The starting design is a helical minibinder of 71 residues, set against a LytTR family DNA-binding domain-containing protein from Leuconostoc mesenteroides.

Target sequence: MDFIDKSQPESAFAQQLKSAIYTADQVLKRYDKKSPNLITIRNGAHLVQFDLNHLSYVSSNKGTHYINVFTKNGVSKIRNTIKTIASSHENFIQIHASFCINRDFIKQYLKSEKIIELTDGTLLPVTRKFQRHLIQFKTPTIRT

Starting binder: SEEEEEEEEEAMGEFMARQQELMIKALQEGDIKKAKKIYRRMVRRFGKNPRYRRIFRRYFRNLRRFLDRLS

The two are predicted to dock like this:
């Protein structure tokens, strides 16, 4: 059955669902061998840990106090903000009022198009306000 | 204008984040019909901007294939 090979997921959420269709035996043997890189993030009054080796990006809806944390194992909704996440670890880069990415998951930055492509094929918009955060991935830096 | 492009980029990201959350909820509830409705809404919105229509074409094609396999 080849339908999994033809349906390339574009986000961590879609990839998690694809993995559930695939044999769990293959996934468990391959993906659990990398050393954990754990970070602790506040979830309201509580603390939660995420493995940065699996965390691709974070999103939020305008006017809410919740974010969605996209990992290869699924999507977690926690009480936090994009700004707080962006300042919590050097891996995090805010690219939009609604999006913060893990720099280790950047496949390419299409600077003229203002789009970041992640390694799983996810495409996210970048706004001018946040372009300076991406200087190391694309030059030149545009000023006035 | 550059201000109009910035406003469109901000609005598009806000829209995308909201639709992703709604699609996640629909899929977690097993409501594939609603997930496909959200997909069509996204395709229409992104399709209004020629730049986004071109760039996101493969993304939406893959998402459609994924959703079709769930039903």
């Amino acid at each position: 059955m080849d339908f999994i090979d033809k349906s390339q997921p574009e986000s961590a959420f879609a990839q998690q669902l694809k993995s559930a269709i695939y044999t769990a035996d293959q996934v468990l043997k391959r993906y659990d061998k990398k050393s954990p890189n754990l970070i602790t993030i506040r979830n309201g009054a509580h603390l939660v840990q995420f493995d940065l080796n699996h965390l691709s990006y974070v999103s939020s809806n305008k006017g809410t106090h919740y974010i969605n944390v996209f990992t290869k194992n699924g999507v977690s909704k926690i009480r936090n903000t994009i700004k707080t996440i962006a300042s919590s670890h050097e891996n995090f880069i805010q690219i939009h009022a609604s999006f913060c990415i893990n720099r280790d998951f950047i496949k390419q930055y299409l600077k003229s198009e203002k789009i970041i492509e992640l390694t799983d094929g996810t495409l996210l918009p970048v706004t001018r306000k946040f372009q300076r955060h991406l200087i190391q991935f694309k030059t030149p830096t545009i000023r006035t | 204008s550059e201000e109009e492009e910035e406003e469109e980029e901000e609005a598009m990201g806000e829209f995308m984040a909201r639709q992703q959350e709604l699609m996640i909820k629909a899929l977690q509830e097993g409501d594939i019909k609603k997930a496909k409705k959200i997909y069509r809404r996204m395709v229409r919105r992104f399709g209004k901007n020629p730049r986004y229509r071109r760039i996101f074409r493969r993304y939406f094609r893959n998402l459609r294939r994924f959703l079709d396999r769930l039903s």

Binder helices 1 and 3 form the interface. The acidic beginning of helix 1 faces the target's K114 and R128. Further along, M16 and A17 rest against target F99, E21 pairs with target K77, and I24 meets target F13, F70 and V75. Helix 3 sets I55 and F56 against target I115, while R51 and R54 engage target E113.

All structures and outcomes here are computed predictions, untested by experiment. Each trial makes two replacements in the best design so far and is judged against it.

## Trial 1: positions 17 and 18

A17R/R18K is predicted to make the binder much worse at binding. Beforehand, A17 fits against target F99 and R18 makes a backbone hydrogen bond with target N61. The variant cannot be placed reliably, so its contacts are unknown. A long, charged arginine may not fit where alanine sat, though the lysine could also contribute.

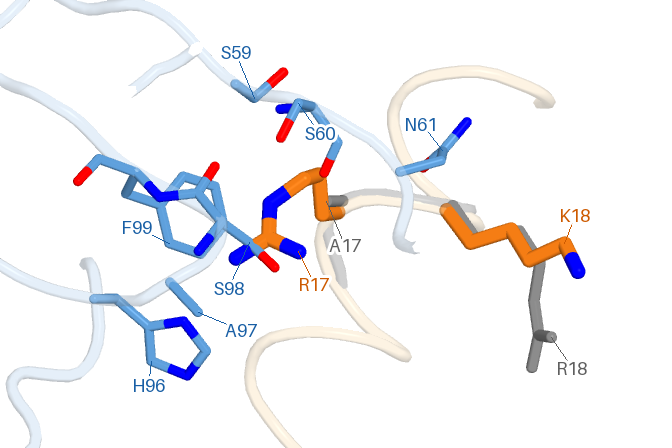
A17R/R18K laid onto the earlier pose near target N61 and F99, with old side chains gray, new ones orange and target residues blue. The close-ups each come from a single predicted structure, whose polar contacts are dashed; a bond that most other predictions lack is treated as absent in the text.

## Trial 2: positions 10 and 59

For E10P/Y59I, predicted binding worsens sharply. Binder E10 had a backbone hydrogen bond with target H96 and lay against target T127, while Y59 only grazed target G121 and L123. Again no dependable pose emerges. Proline lacks a backbone NH and tends to disrupt helices, which makes it a plausible culprit.

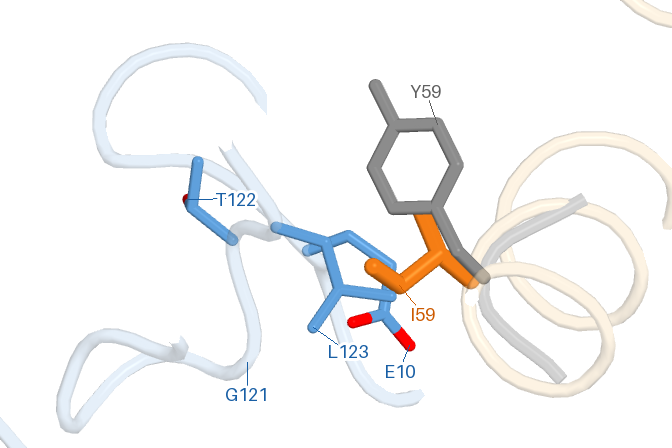
Y59I laid onto the earlier pose, with target E10, G121 and L123.

## Trial 3: positions 27 and 55

The L27I/I55M form is expected to grip the target far less tightly. Leucine 27 touched target F13, whereas isoleucine finds no lasting contact. Methionine 55 keeps the old contacts with target E113 and I115. Both replacements remain hydrophobic, so shape may be the issue, but the contacts do little to explain so large a drop.

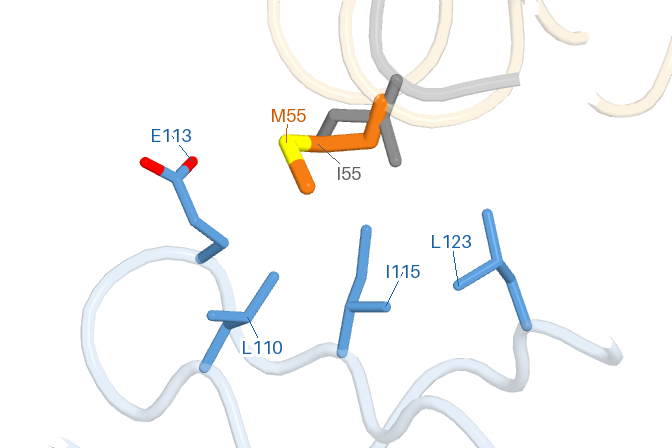
I55M beside target L110, E113, I115 and L123.

## Trial 4: positions 6 and 66

E6D/F66E gives a better binder in the prediction. Glutamate 6 already lay against target R128, and the shorter aspartate adds a salt bridge to it. At position 66, phenylalanine's contact with target L17 disappears, and glutamate has no steady partner. The acid may be better placed at position 6, although neither replacement is tested alone. Both are carried forward.

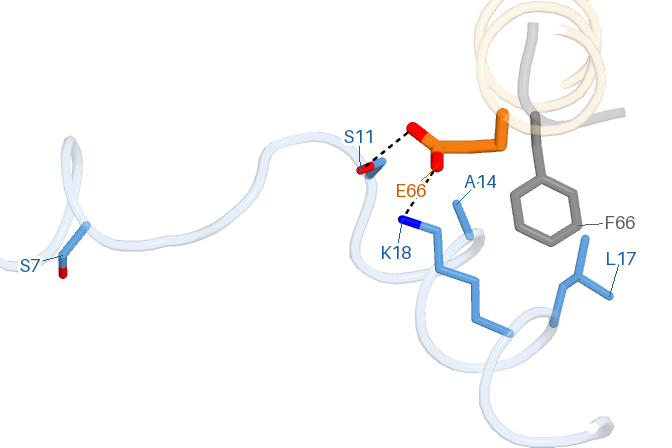
F66E near target A14, L17 and K18.

## Trial 5: positions 14 and 17

E14D/A17V greatly weakens predicted binding. Aspartate 14 keeps the salt bridge to target K62 and adds a hydrogen bond to target S98. Valine 17 touches target S59, S60 and N61 as well as alanine's partner, F99. The binder shifts, M16 leaves target F99 and L124, and R18 loses its bond to target N61. As with arginine, a larger residue at 17 may crowd the site, so extra contacts need not mean a better fit.

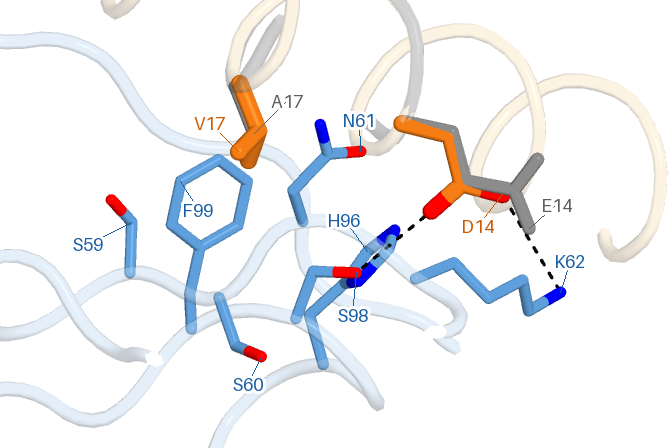
E14D/A17V near target N61, K62, S98 and F99, with the old binder laid onto the new pose.

## Trial 6: positions 9 and 54

E9M/R54K leaves the binder predicted to bind about as well as before. Methionine 9 gives up the salt bridge to target K114, but still touches that residue, keeps the backbone bond to target H96 and reaches target P125. Lysine 54 loses arginine's salt bridge to target E113. Either these charge pairs matter little or new nonpolar contacts offset them. Neither replacement is kept.

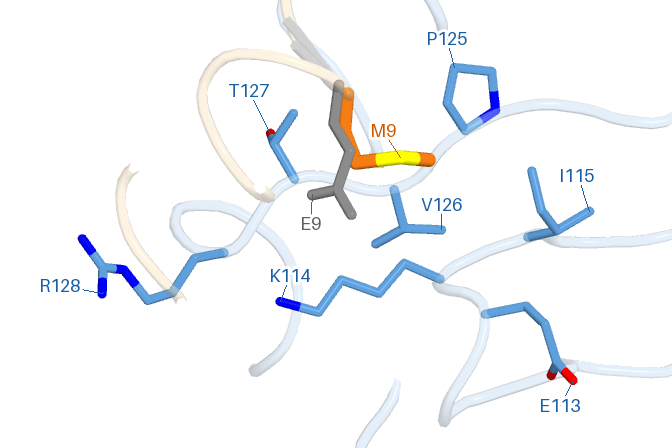
E9M beside target K114 and P125.

## Trial 7: positions 10 and 51

With E10Q/R51K, modelled binding worsens. Glutamine 10 retains the backbone bond to target H96 but loses glutamate's contact with target T127. Lysine 51 reproduces arginine's contacts with target E113. The pose shifts, and the salt bridges from D6 to target R128 and from R54 to target E113 are lost. Removing the charge at 10 may unsettle the binder, though the lysine cannot be excluded.

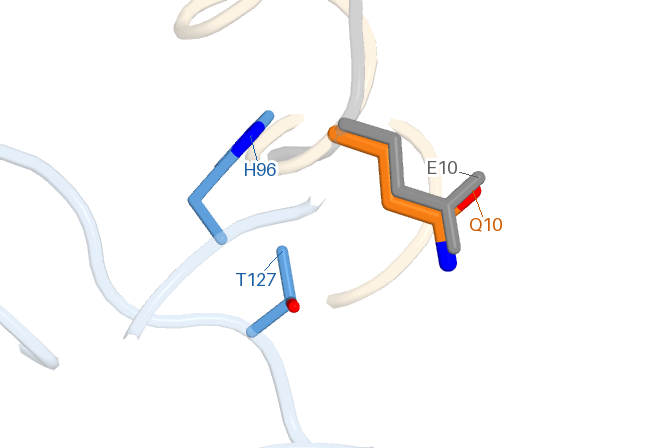
E10Q with target H96 and T127.

## Trial 8: positions 6 and 10

The D6G/E10L form is predicted to hold the target much more loosely. Glycine has no side chain to pair with target R128 and merely brushes target K114. Leucine 10 still meets target T127, but the backbone bond to target H96 goes. In the shifted pose, E9 also loses its bonds to target H96 and K114. Removing two acids beside a basic patch probably hurts, and glycine may loosen the helix too.

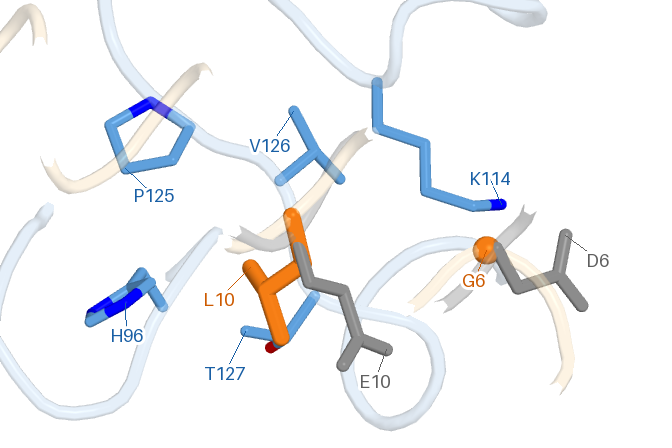
D6G/E10L near target H96, K114 and T127, with the old binder laid onto the new pose.

## Trial 9: positions 18 and 59

R18L/Y59L yields a far poorer binder by prediction. Leucine 18 preserves the backbone bond to target N61, and leucine 59 settles against target L123, which tyrosine only skimmed. M16 trades target L124 for P125. These modest changes do not account for the loss, though both positions were also altered in earlier unfavorable pairs.

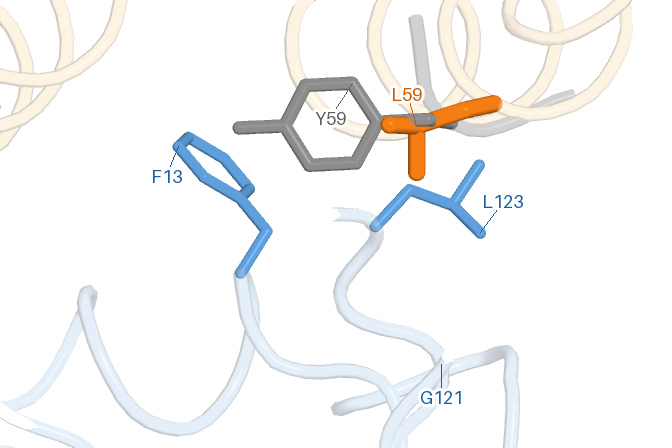
Y59L near target F13, G121 and L123.

## Trial 10: positions 6 and 18

D6H/R18N weakens computed binding to the target. Histidine 6 stays against target R128 without aspartate's salt bridge, and binder E3 pairs with that arginine instead. Asparagine 18 keeps the backbone bond to target N61. A mostly neutral ring may suit the basic patch less well than an acid, or the cost may lie in losing R18.

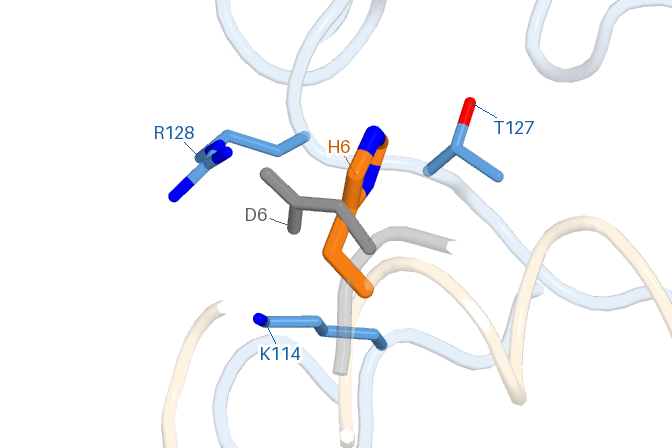
D6H beside target T127 and R128.

## Trial 11: positions 5 and 18

E5D/R18T is expected to make the binder bind worse. Position 5 hardly reaches target K114 with either acid, and threonine 18 maintains the backbone bond to target N61. D6 exchanges its salt bridge for a hydrogen bond to the backbone of target R128. Every pair that replaces R18 has scored a predicted loss, suggesting that arginine offers something beyond its backbone bond, perhaps charge or helix stability.

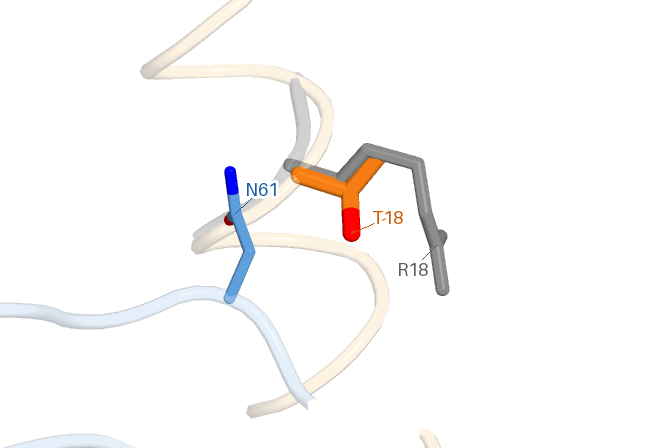
R18T next to target N61.

## Trial 12: positions 9 and 51

For E9Y/R51Y, predicted binding roughly holds. Tyrosine 9 loses the salt bridge to target K114 but lies against target K114 and P125, keeps the backbone bond to target H96, and hydrogen bonds to the backbone of target E113. Tyrosine 51 loses arginine's bond to that same residue and scarcely touches it. Gains may balance losses, and position 9 again appears to manage without a charge. The pair is not adopted.

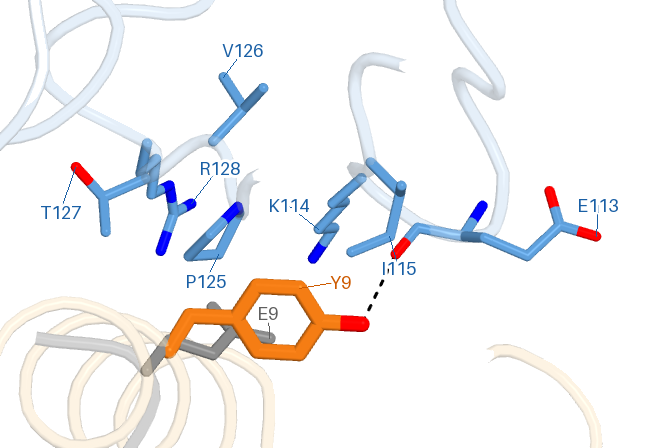
E9Y among target E113, K114 and P125.

## Trial 13: positions 13 and 27

The G13L/L27K form grips about as tightly in the model. Glycine 13 lay loosely near target H96, S98, F99 and P125, whereas leucine contacts target I115 in a shifted pose. R18 gains hydrogen bonds to target S60 and S98, while D6 and E9 lose contacts. Position 27 has no steady partner before or after, which may be why lysine is tolerated. The binder seems to trade one seating for a comparable one, and neither replacement is retained.

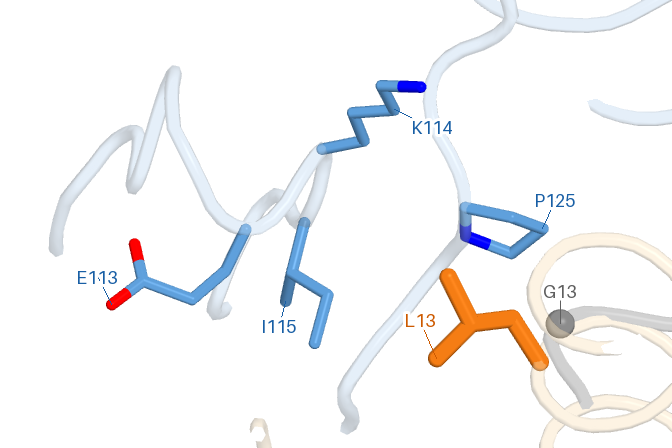
G13L near target I115 and P125, with the old binder laid onto the new pose.

## Trial 14: positions 9 and 14

E9A/E14S produces a better predicted binder. Alanine 9 drops the contacts with target K114 but keeps the backbone bond to target H96. Serine 14 gives up the salt bridge to target K62 and lightly touches target N61, H96 and S98. The pose shifts: R51 gains a salt bridge to target E113, and D6 swaps its own for a bond to the backbone of target R128. Smaller side chains may let the helix settle better, or reduce repulsion among its many acids. Both replacements are carried forward.

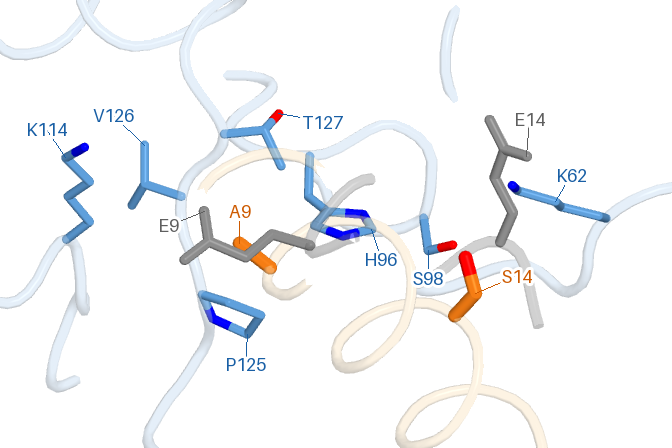
E9A/E14S near target K62, H96, S98 and K114.

## Trial 15: positions 34 and 52

K34R/Y52L severely weakens predicted binding. Position 34, on helix 2, makes no steady target contact with either residue. Tyrosine 52 only grazed target I115, and leucine loses even that, while M16 leaves target F99 and L124. M16 also lost these contacts in trials 6 and 12 without a net cost, so the contacts alone do not explain the drop.

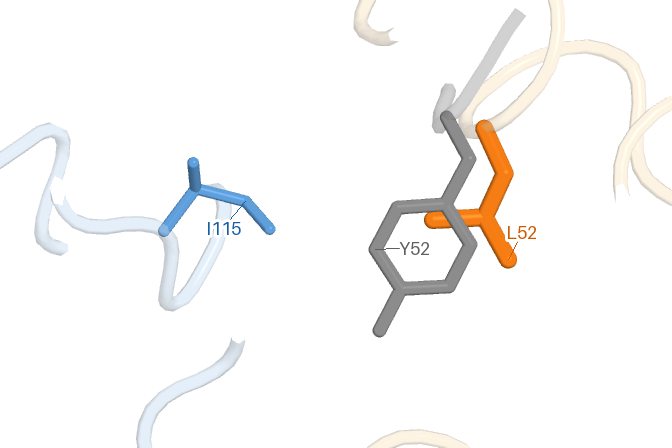
Y52L near target I115.

## Trial 16: positions 32 and 52

I32V/Y52L makes the binder bind worse, by prediction. Neither residue at 32 engages the target, and leucine 52 again loses the light touch on target I115. The pose shifts, M16 leaves target F99 and L124, and I55 parts from target I115. Y52L is shared with the previous trial, suggesting that the tyrosine helps position its neighbors.

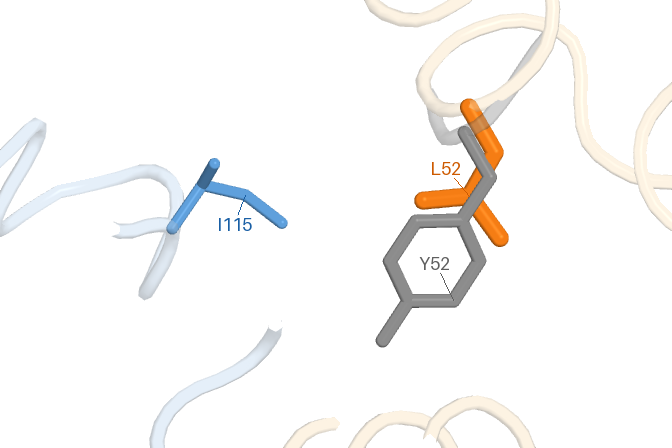
Y52L and target I115 in the I32V/Y52L variant.

## Trial 17: positions 24 and 32

With I24V/I32V, computed binding stays about level. Isoleucine 24 reached target L17, F70 and V75, while the shorter valine touches only V75 in a shifted pose. Position 32 remains without a target partner. This hydrophobic patch seems to tolerate a small trim, and the result adds to the suspicion that Y52L caused the previous loss. Neither replacement is kept.

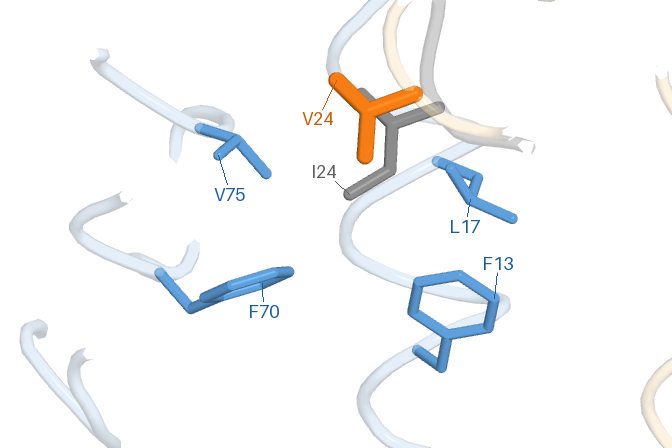
I24V facing target F13, L17, F70 and V75.

## The resulting design

The best design overall combines E6D/F66E with E9A/E14S. Its predicted binding is far better than that of the start, and its interface is modelled with confidence.

Final binder: SEEEEDEEAEAMGSFMARQQELMIKALQEGDIKKAKKIYRRMVRRFGKNPRYRRIFRRYFRNLRRELDRLS

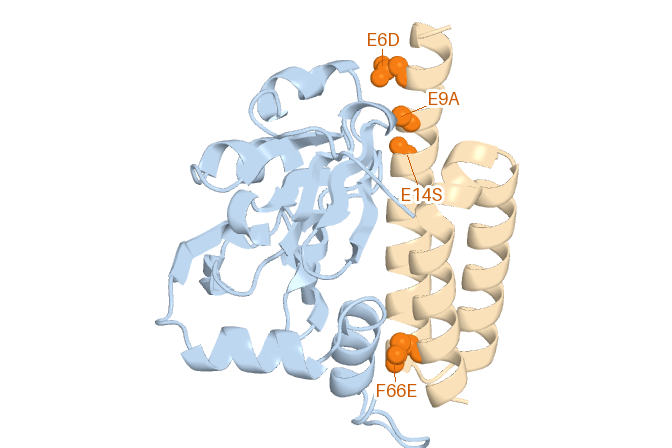
The whole final complex, with the target pale blue, the binder pale orange and side chains that differ from the start as orange spheres.

The predictions favor a binder that lays helix 1 closely along this target, although paired replacements leave each position's role an inference. They favor acids at binder positions 6 and 10, near target R128 and H96, and small residues at 9, 14 and 17, with alanine 17 against target F99. R18, Q20 and E21 supply polar contacts with target Y57, N61, N68 and K77, though Q20 and E21 were never varied.

Hydrophobic side chains carry much of the rest: M16 against target F99 and L124, isoleucine or valine at 24 by target V75, and I55 and F56 against target I115. R51 engages target E113, and the tyrosines at 52 and 59 appear worth keeping despite their limited contacts.

The predictions discourage enlarging position 17, replacing E10 or R18, removing the acid at 6, and putting leucine at 52. They also give no reason to preserve every salt bridge, since the best design does without those to target K62 and K114.